# Fitting a nanobody to a RelE/ParE family toxin

A binder that covers a mixed surface must bury nonpolar groups without stranding the polar ones, which lose their hydrogen bonds to water. The target here, a type II toxin-antitoxin system RelE/ParE family toxin from Verrucomicrobiota, poses this problem with helices in which leucine, isoleucine and alanine lie among polar and charged residues.

Target sequence: MIRVLLSERIKKTAGKLPPDVREKASQAIADVGPAFGDPHQHRGLGLRKLARRSYEVRVHLQWRVVFIYDGKTLIAYDVMNHDEVLLWLRGQRK

Starting nanobody (VHH): QVQLVESGGGLVQAGGSLRLSCAASGSSISNYLTGWYRQAPGKERELVAAILFSGFTSYADSVKGRFTISRDNAKNTVYLQMNSLKPEDTAVYYCNFEPNVLSGRSFGSYQYWGKGTPVTVSS

Backbone model:
């Protein structure tokens, strides 16, 4: 089981989310800890590696939780739509 | 407000079976990620099995194929069926409920734990 921490950024975003999206994001974050490292569970949860240090989990058709991975711990960084994830990834490459 | 009471532990010979129960009160188990952990003397508490919000089950490698986690929402109870028990399974077993981590201002890492039920597997 991997340790999952919440960023200060996602805590702010959570207050602005529609309630149903917040609930689903919360459930997805909780599920990642026990499932991380099992390829079957990754596929079932929609957990995907985005880059060397980044993962996403699909929460809703348009919503993702983005994680930063340091080799031991996942940080739930923010809740974003698909286009925001793409922009965020481009910024991370620098 | 959530209280968890484990039962079903005890002494059993290797190769035997036990069924652990975790009865919950104060909230519906459907609101939580539910799981079983164990702690052997001198060791850290480790995850044994969990029922994810997604409905998938997750197991420690050491128990896959031998243990089965399940739940009964009507009885508000989580179970661990333990088959083909080995002396290495000897531990105190704890039920754990993890709440919604993004709800409210708590941003809760607050988890609910039972008091534990000891399991001893003799050779």
């Amino acid at each position: 089981m991997i340790r999952v921490l919440l960023s200060e950024r996602i805590k702010k975003t959570a207050g602005k989310l529609p309630p149903d999206v917040r609930e689903k994001a919360s459930q997805a974050i909780a599920d990642v800890g026990p499932a991380f490292g099992d390829p079957h569970q990754h596929r079932g949860l929609g957990l995907r590696k985005l880059a060397r240090r980044s993962y996403e989990v699909r929460v809703h058709l348009q919503w993702r939780v983005v994680f930063i991975y340091d080799g031991k711990t996942l940080i739930a960084y923010d809740v974003m739509n698909h286009d925001e994830v793409l922009l965020w990834l481009r910024g991370q490459r620098k | 407000q959530v209280q968890l009471v484990e039962s079903g532990g005890g002494l059993v010979q290797a190769g035997g079976s036990l069924r652990l129960s975790c009865a919950a009160s104060g909230s519906s188990i459907s609101n939580y990620l539910t799981g079983w952990y164990r702690q052997a003397p001198g060791k850290e508490r480790e995850l044994v099995a969990a029922i994810l919000f997604s409905g998938f089950t997750s197991y420690a490698d050491s128990v896959k194929g031998r243990f089965t986690i399940s739940r009964d929402n009507a009885k508000n109870t989580v179970y661990l069926q333990m088959n083909s028990l080995k002396p290495e399974d000897t531990a105190v077993y704890y039920c754990n409920f993890e709440p919604n981590v993004l709800s409210g201002r708590s941003f809760g890492s607050y988890q609910y734990w039972g008091k534990g039920t000891p399991v001893t597997v003799s050779s």

The structures and effects described here all come from a computer model's assessment of the interface, not from measurement. Numbering runs sequentially along each chain, without an antibody scheme. Residues belong to the binder unless marked as the target's.

## The CDR2 face and its surroundings

The first candidate combines S58->N and N100->V. In CDR2, S58 rests on target P34 and hydrogen bonds to its backbone, while N100 in CDR3 hydrogen bonds to target S26. With these mutations, the binder is predicted to grip the target worse than the starting design. No reliable pose emerges, so lost hydrogen bonds are only a possible cause.

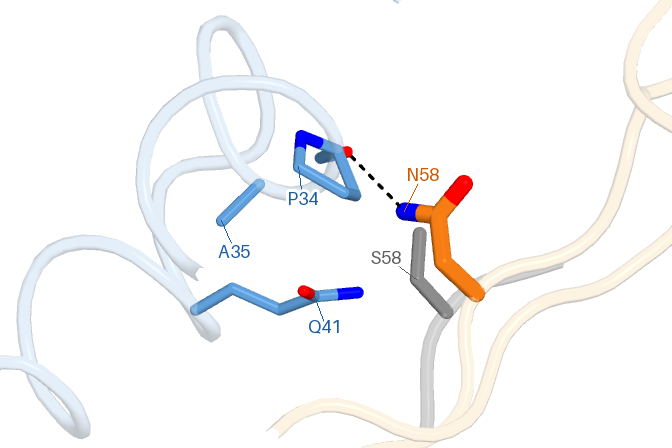
S58->N near target P34, A35 and Q41, with the old side chain gray, the new one orange and target residues blue. These views use one predicted model apiece and draw its polar contacts as dashes; the text follows the consensus of the predictions, so the two can differ.

Next come L52->G, at a residue lying against target D31 and P34, and F107->V, at one touching target K11 and A14. The predicted affinity comes out ahead, and this becomes the best design so far. G52 only grazes the target, and V107 keeps target K11. L33 and A50 now reach target M1 and F56 meets target D31, although L33 and F53 give up some packing. Less bulk may let the face settle differently, but neither mutation can be credited alone.

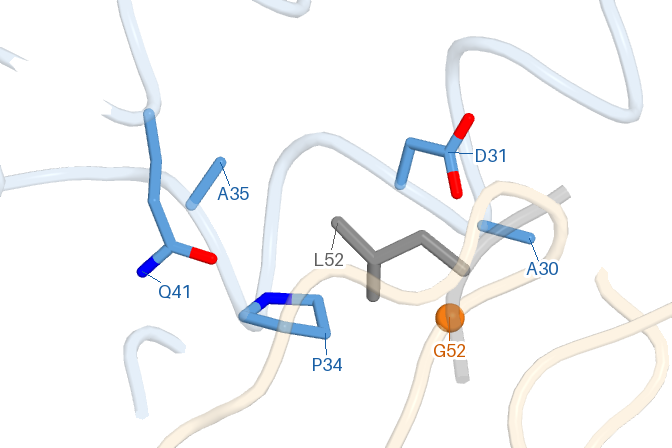
L52->G beside target A30, D31, P34, A35 and Q41.

T57->L and S58->I alter neighbors that hydrogen bond to target Q41 and M1, respectively, with S58 also resting on target M1 and P34. In terms of predicted binding, the pair is a large step backward, with no dependable pose. T57 bonds through its backbone, which leucine retains, so the larger side chains may instead disturb the local fit.

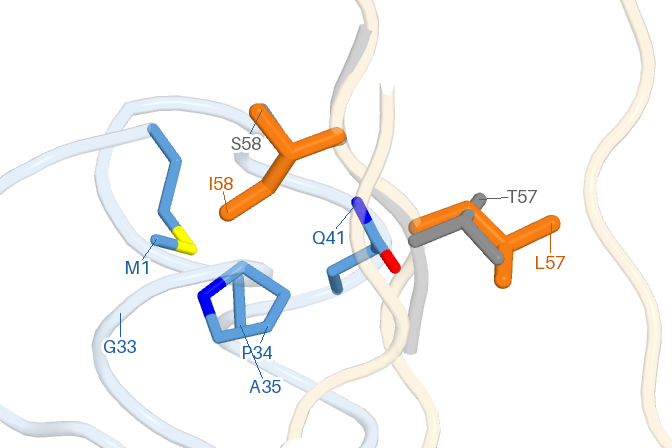
S58->I and T57->L, overlaid on the earlier design's pose, near target M1, G33, P34, A35 and Q41.

Another candidate carries L33->R and G55->S. L33 in CDR1 lies against target M1 and P34, and G55 just brushes target D31. This binder is expected to grip far worse, and the model cannot place it with confidence. Arginine brings charge to a nonpolar patch, and serine may restrict a turn that glycine allows.

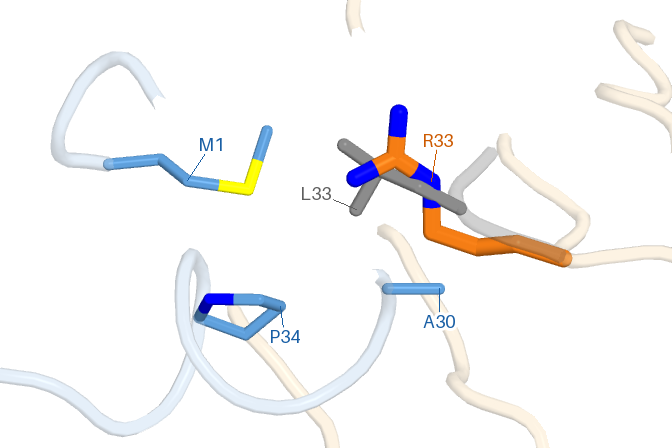
L33->R near target M1, A30 and P34.

S58->K replaces the serine at target M1 and P34, and E98->Q neutralizes a residue with no steady target contact. The computed affinity comes out far behind the best design so far. Without a trustworthy pose, the loss cannot be traced to either position.

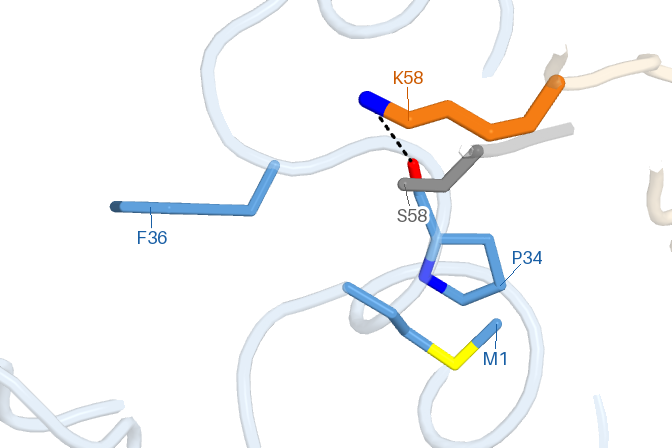
S58->K near target M1, P34 and F36.

I51->F enlarges a residue that skims target P34, while V107->D places an acid where valine touches target K11. For predicted binding, this is a large step backward, again without a settled pose. Any attraction to the lysine seems insufficient, and phenylalanine may crowd the nanobody's own core.

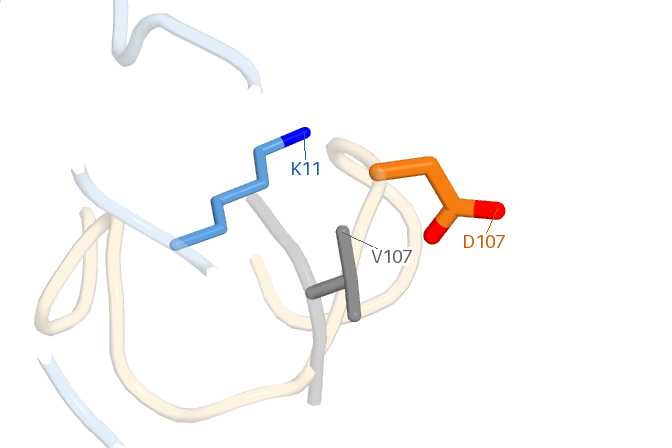
V107->D, overlaid on the earlier design's pose, beside target K11.

L33->D changes only the leucine against target M1 and P34. The binder is predicted to grip far worse and has no reliable pose. This single mutation suggests that the patch needs nonpolar cover, since aspartate is costly to strip of water and neither target side chain offers a compensating charge.

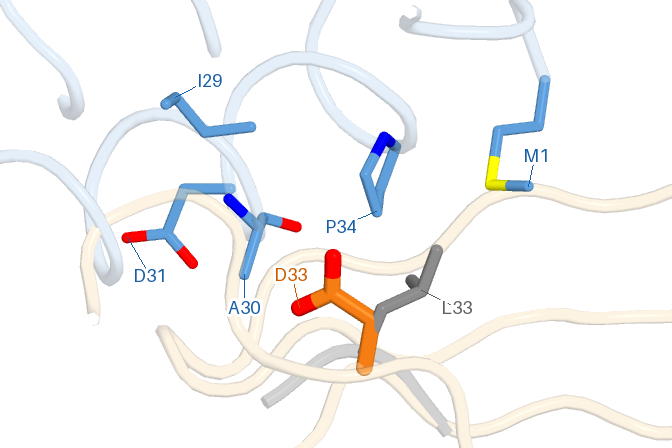
L33->D, overlaid on the earlier design's pose, near target M1, I29, A30, D31 and P34.

## CDR3 and the helix-facing residues

The pair S58->N and N100->V returns, now alongside G52 and V107. In this background, S58 packs against target M1 and P34 and bonds to the M1 backbone, while N100 hardly reaches target S26. The predicted affinity comes out far ahead, making this the best design so far.

N58 keeps the packing, and V100 sits against target S26, I29 and A30. N31 gains a hydrogen bond to target Q27 and S109 reaches target L6, though L33 and L102 lose some contacts. Valine plausibly suits this largely nonpolar stretch of helix, and the asparagine it replaces no longer had a hydrogen bond to lose. The same mutations can thus have opposite effects in different backgrounds.

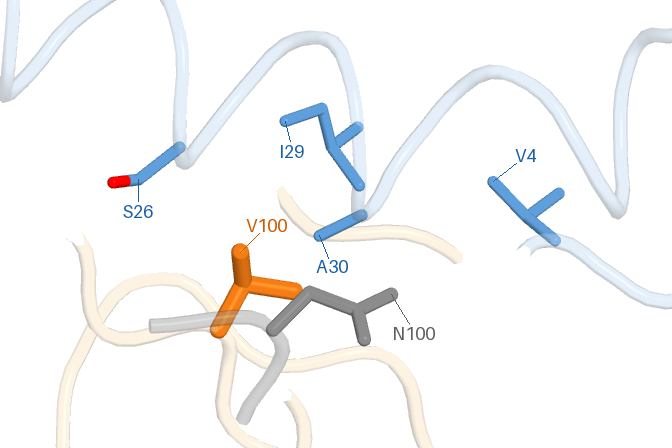
N100->V near target V4, S26, I29 and A30.

G104->R adds a long side chain at a CDR3 position with no steady target contact. In modelled binding, it is a step backward. R104 touches target G15 and the L102 backbone bonds to target R22, but N31, S103 and S109 lose their packing on target Q27, R22 and L6, respectively. The loop may shift to accommodate arginine at its neighbors' expense.

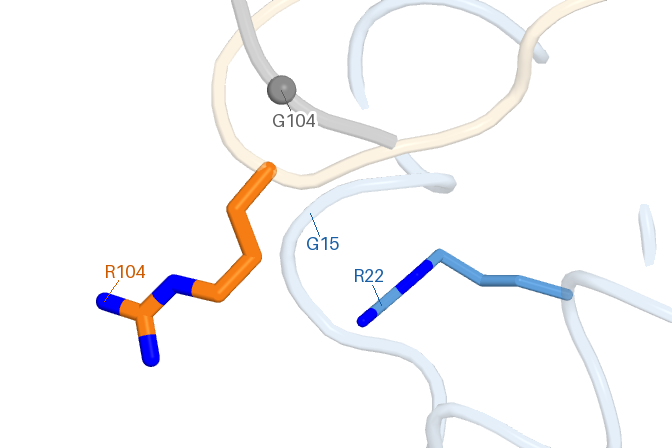
G104->R near target G15 and R22.

F53->P replaces a residue that rests on target Q27 and bonds through its backbone to target D31, and N58->K replaces one against target M1 and P34. This binder is predicted to grip about the same and is not carried forward. Proline has no backbone NH and loses the bond, but its contacts with target Q27, A30 and D31 may compensate. K58 keeps both partners, so lysine appears tolerable in this setting.

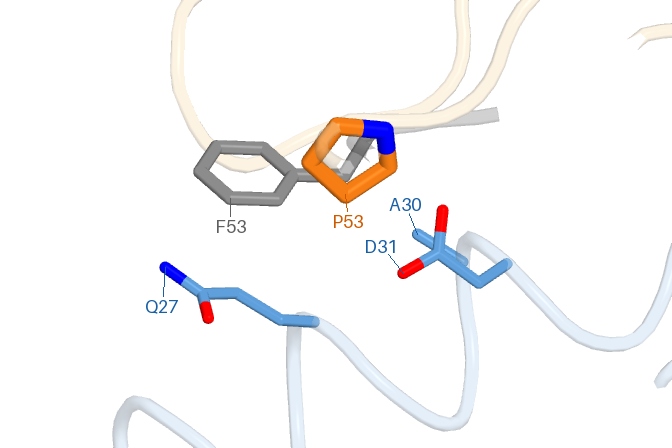
F53->P beside target Q27, A30 and D31.

G52->D alters the glycine grazing target A30, D31 and P34, while S103->G removes a side chain touching target R22. The expected affinity comes out far behind, and no convincing pose is found. An acid in the tight space beside target D31 could be repelled, and a second consecutive glycine could loosen CDR3.

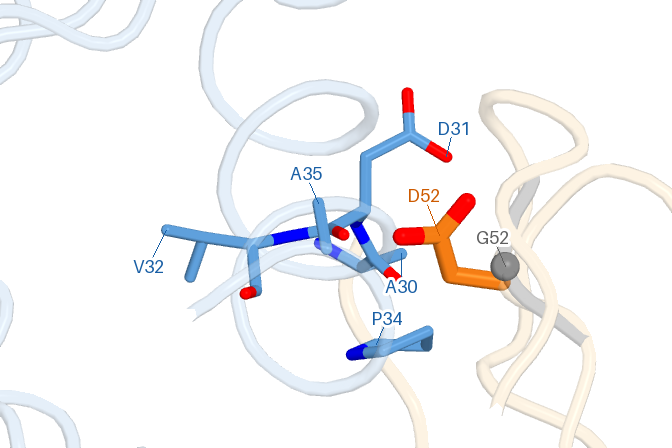
G52->D, overlaid on the earlier design's pose, near target A30, D31, V32, P34 and A35.

L33->E and A50->G change residues that currently touch target A30 and P34, and target M1, respectively. In terms of predicted binding, they are a large step backward. E33 lies against target M1 and P34, G50 only brushes them, and N31 loses target Q27, although N58 gains a bond to the backbone of target P34. As with arginine and aspartate at position 33, charge on a nonpolar patch is a likely cost, perhaps compounded by the missing methyl group at position 50.

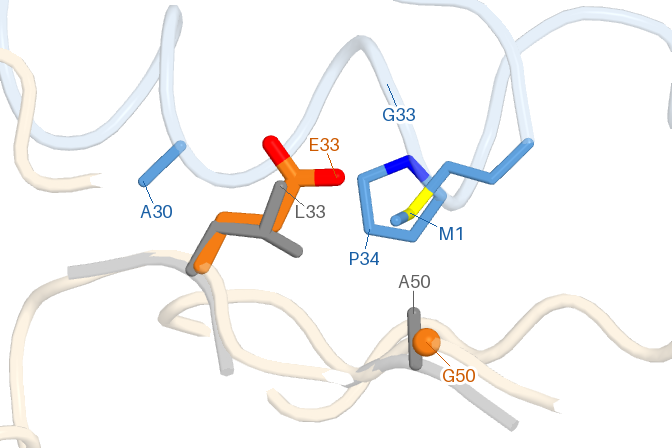
L33->E and A50->G near target M1, A30, G33 and P34.

## The target's strand and the adjoining helices

S109->I changes a small polar CDR3 residue that touches target L6. The binder is predicted to grip better and becomes the best design so far. I109 spans target V4, L5 and L6, and N31 adds a hydrogen bond to target S26. The branched hydrocarbon probably covers this nonpolar strand more fully than serine can.

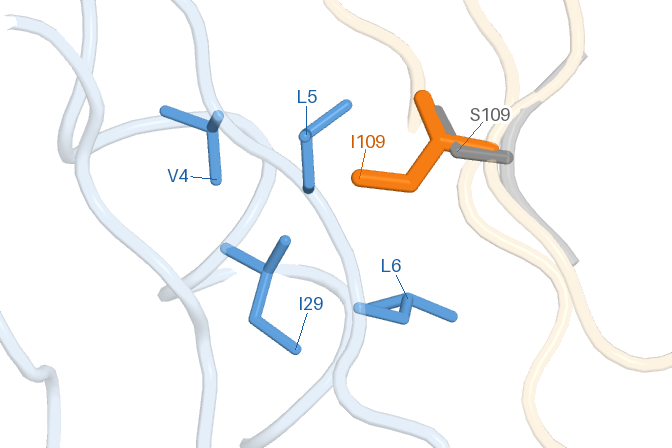
S109->I near target V4, L5, L6 and I29.

L102->A shortens a leucine nestled among target A14, R22, A25, S26 and I29, and S103->D changes its neighbor at target R22. The computed affinity comes out far behind. A102 retains only target R22, D103 makes no steady contact despite that nearby arginine, and N31 loses its bonds to target S26 and Q27. Emptying the space between the helices is a likely cause, though the aspartate may contribute.

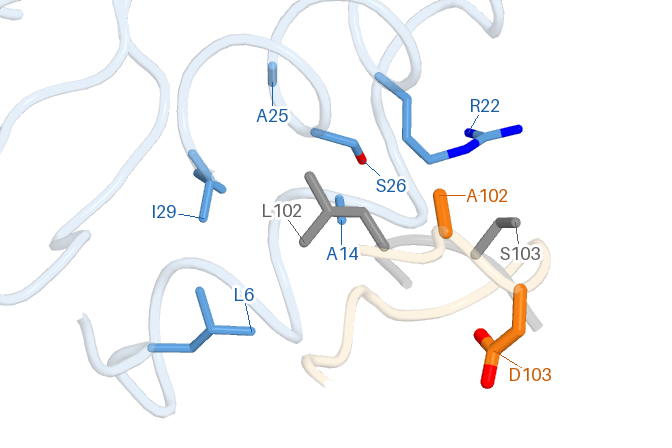
L102->A and S103->D near target L6, A14, R22, A25, S26 and I29.

## Around target Q27 and D31, and along the strand

F53->I replaces the ring resting on target Q27, at the position whose backbone bonds to target D31. For predicted binding, this is a step backward. I53 keeps both interactions and adds target A30, and N58 bonds to the backbone of target P34, but N31 loses its bonds to target S26 and Q27. The change in shape may unsettle nearby CDR1.

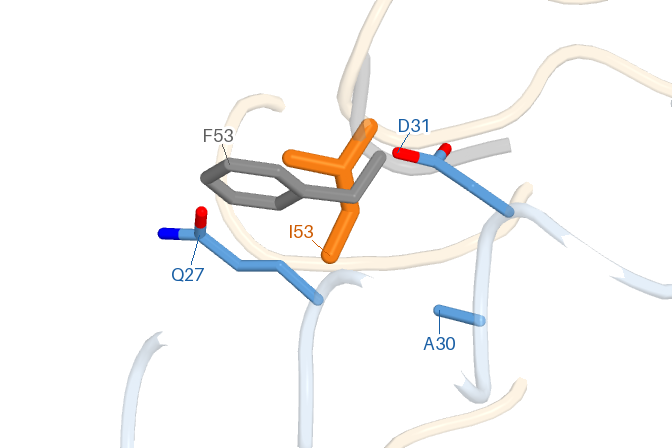
F53->I beside target Q27, A30 and D31.

F53->T puts a small polar residue in place of the same ring. This binder is expected to grip worse than the best design so far. T53 keeps the backbone bond and adds another to target D31, and F56 gains target P34. However, the packing on target Q27 disappears, along with the same N31 bonds. An extra hydrogen bond apparently does not repay these losses.

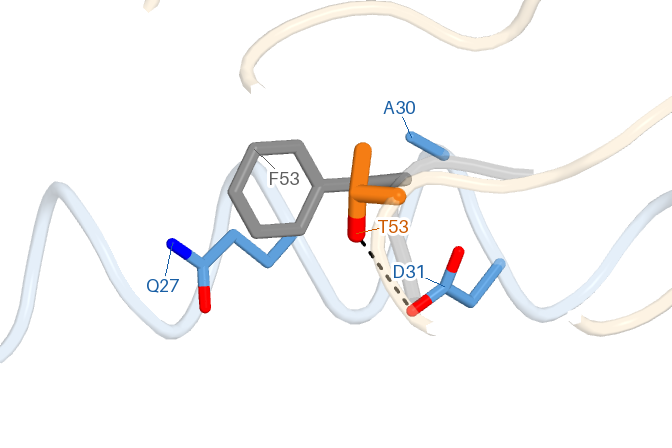
F53->T beside target Q27, A30 and D31.

I109->T alters the residue covering target V4, L5 and L6, and Y110->V alters one with no steady target contact. The predicted affinity comes out far behind. Neither new residue holds a contact, and N31 loses its bond to target S26. Threonine, like serine, is probably too small and polar for the strand, although tyrosine may also have supported the loop.

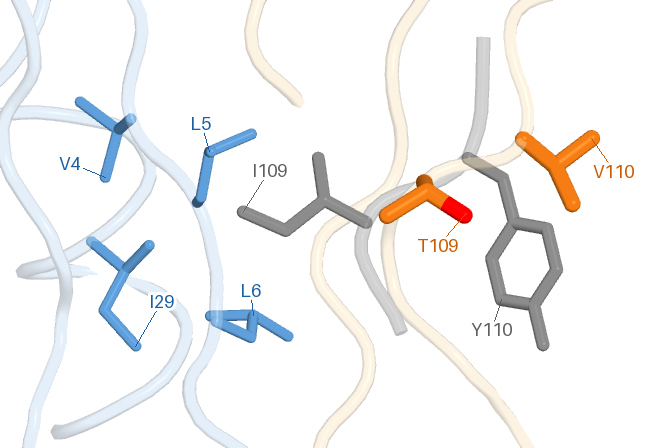
I109->T and Y110->V near target V4, L5, L6 and I29.

S54->H changes a residue whose backbone and side chain both bond to target D31, while N58->Y changes one against target M1 and P34. In modelled binding, the pair is neither a gain nor a loss, and it is not kept. H54 preserves both bonds and reaches target Q27, and Y58 keeps its packing and bonds to the backbone of target M1. Smaller shifts elsewhere include N31 losing its bond to target S26, which may offset the additions.

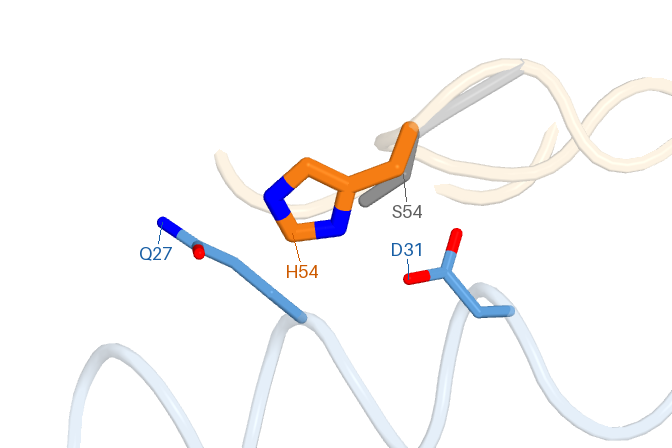
S54->H beside target Q27 and D31.

## What the target asks of a binder

The best design overall carries L52->G, S58->N, N100->V, F107->V and S109->I. It has a confidently modelled interface and is predicted to bind far better than the starting nanobody.

Final sequence: QVQLVESGGGLVQAGGSLRLSCAASGSSISNYLTGWYRQAPGKERELVAAIGFSGFTNYADSVKGRFTISRDNAKNTVYLQMNSLKPEDTAVYYCNFEPVVLSGRSVGIYQYWGKGTPVTVSS

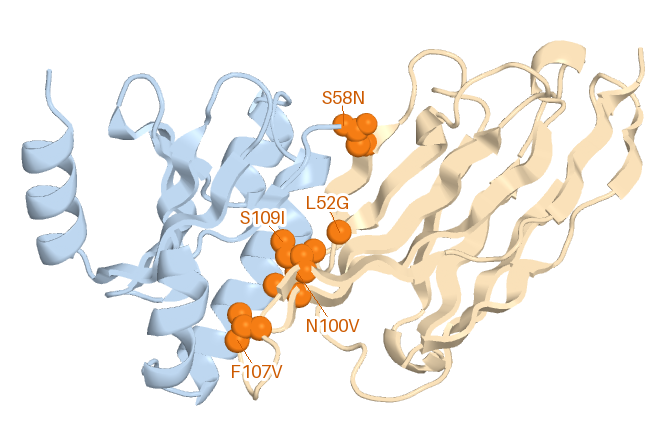
The final complex, with the target pale blue, the binder pale orange and side chains that differ from the start as orange spheres.

The predictions favor nonpolar side chains at four positions: L33 on target P34, V100 against target I29 and A30, L102 between the helices, and I109 along target V4, L5 and L6. Small residues at 52 and 107 are favored as a pair. Polar anchors come from N31 at target S26 and Q27, the F53 backbone and S54 at target D31, and the T57 backbone at target Q41. Phenylalanine at 53 fares better than isoleucine or threonine, while position 58 accepts asparagine, lysine or tyrosine in suitable company.

The predictions argue against charge at 33 and arginine at 104 and, from paired mutations only, against acids at 52 and 107 or smaller side chains at 102 and 109. They favor new contacts that leave the existing ones intact, especially the hydrogen bonds of N31.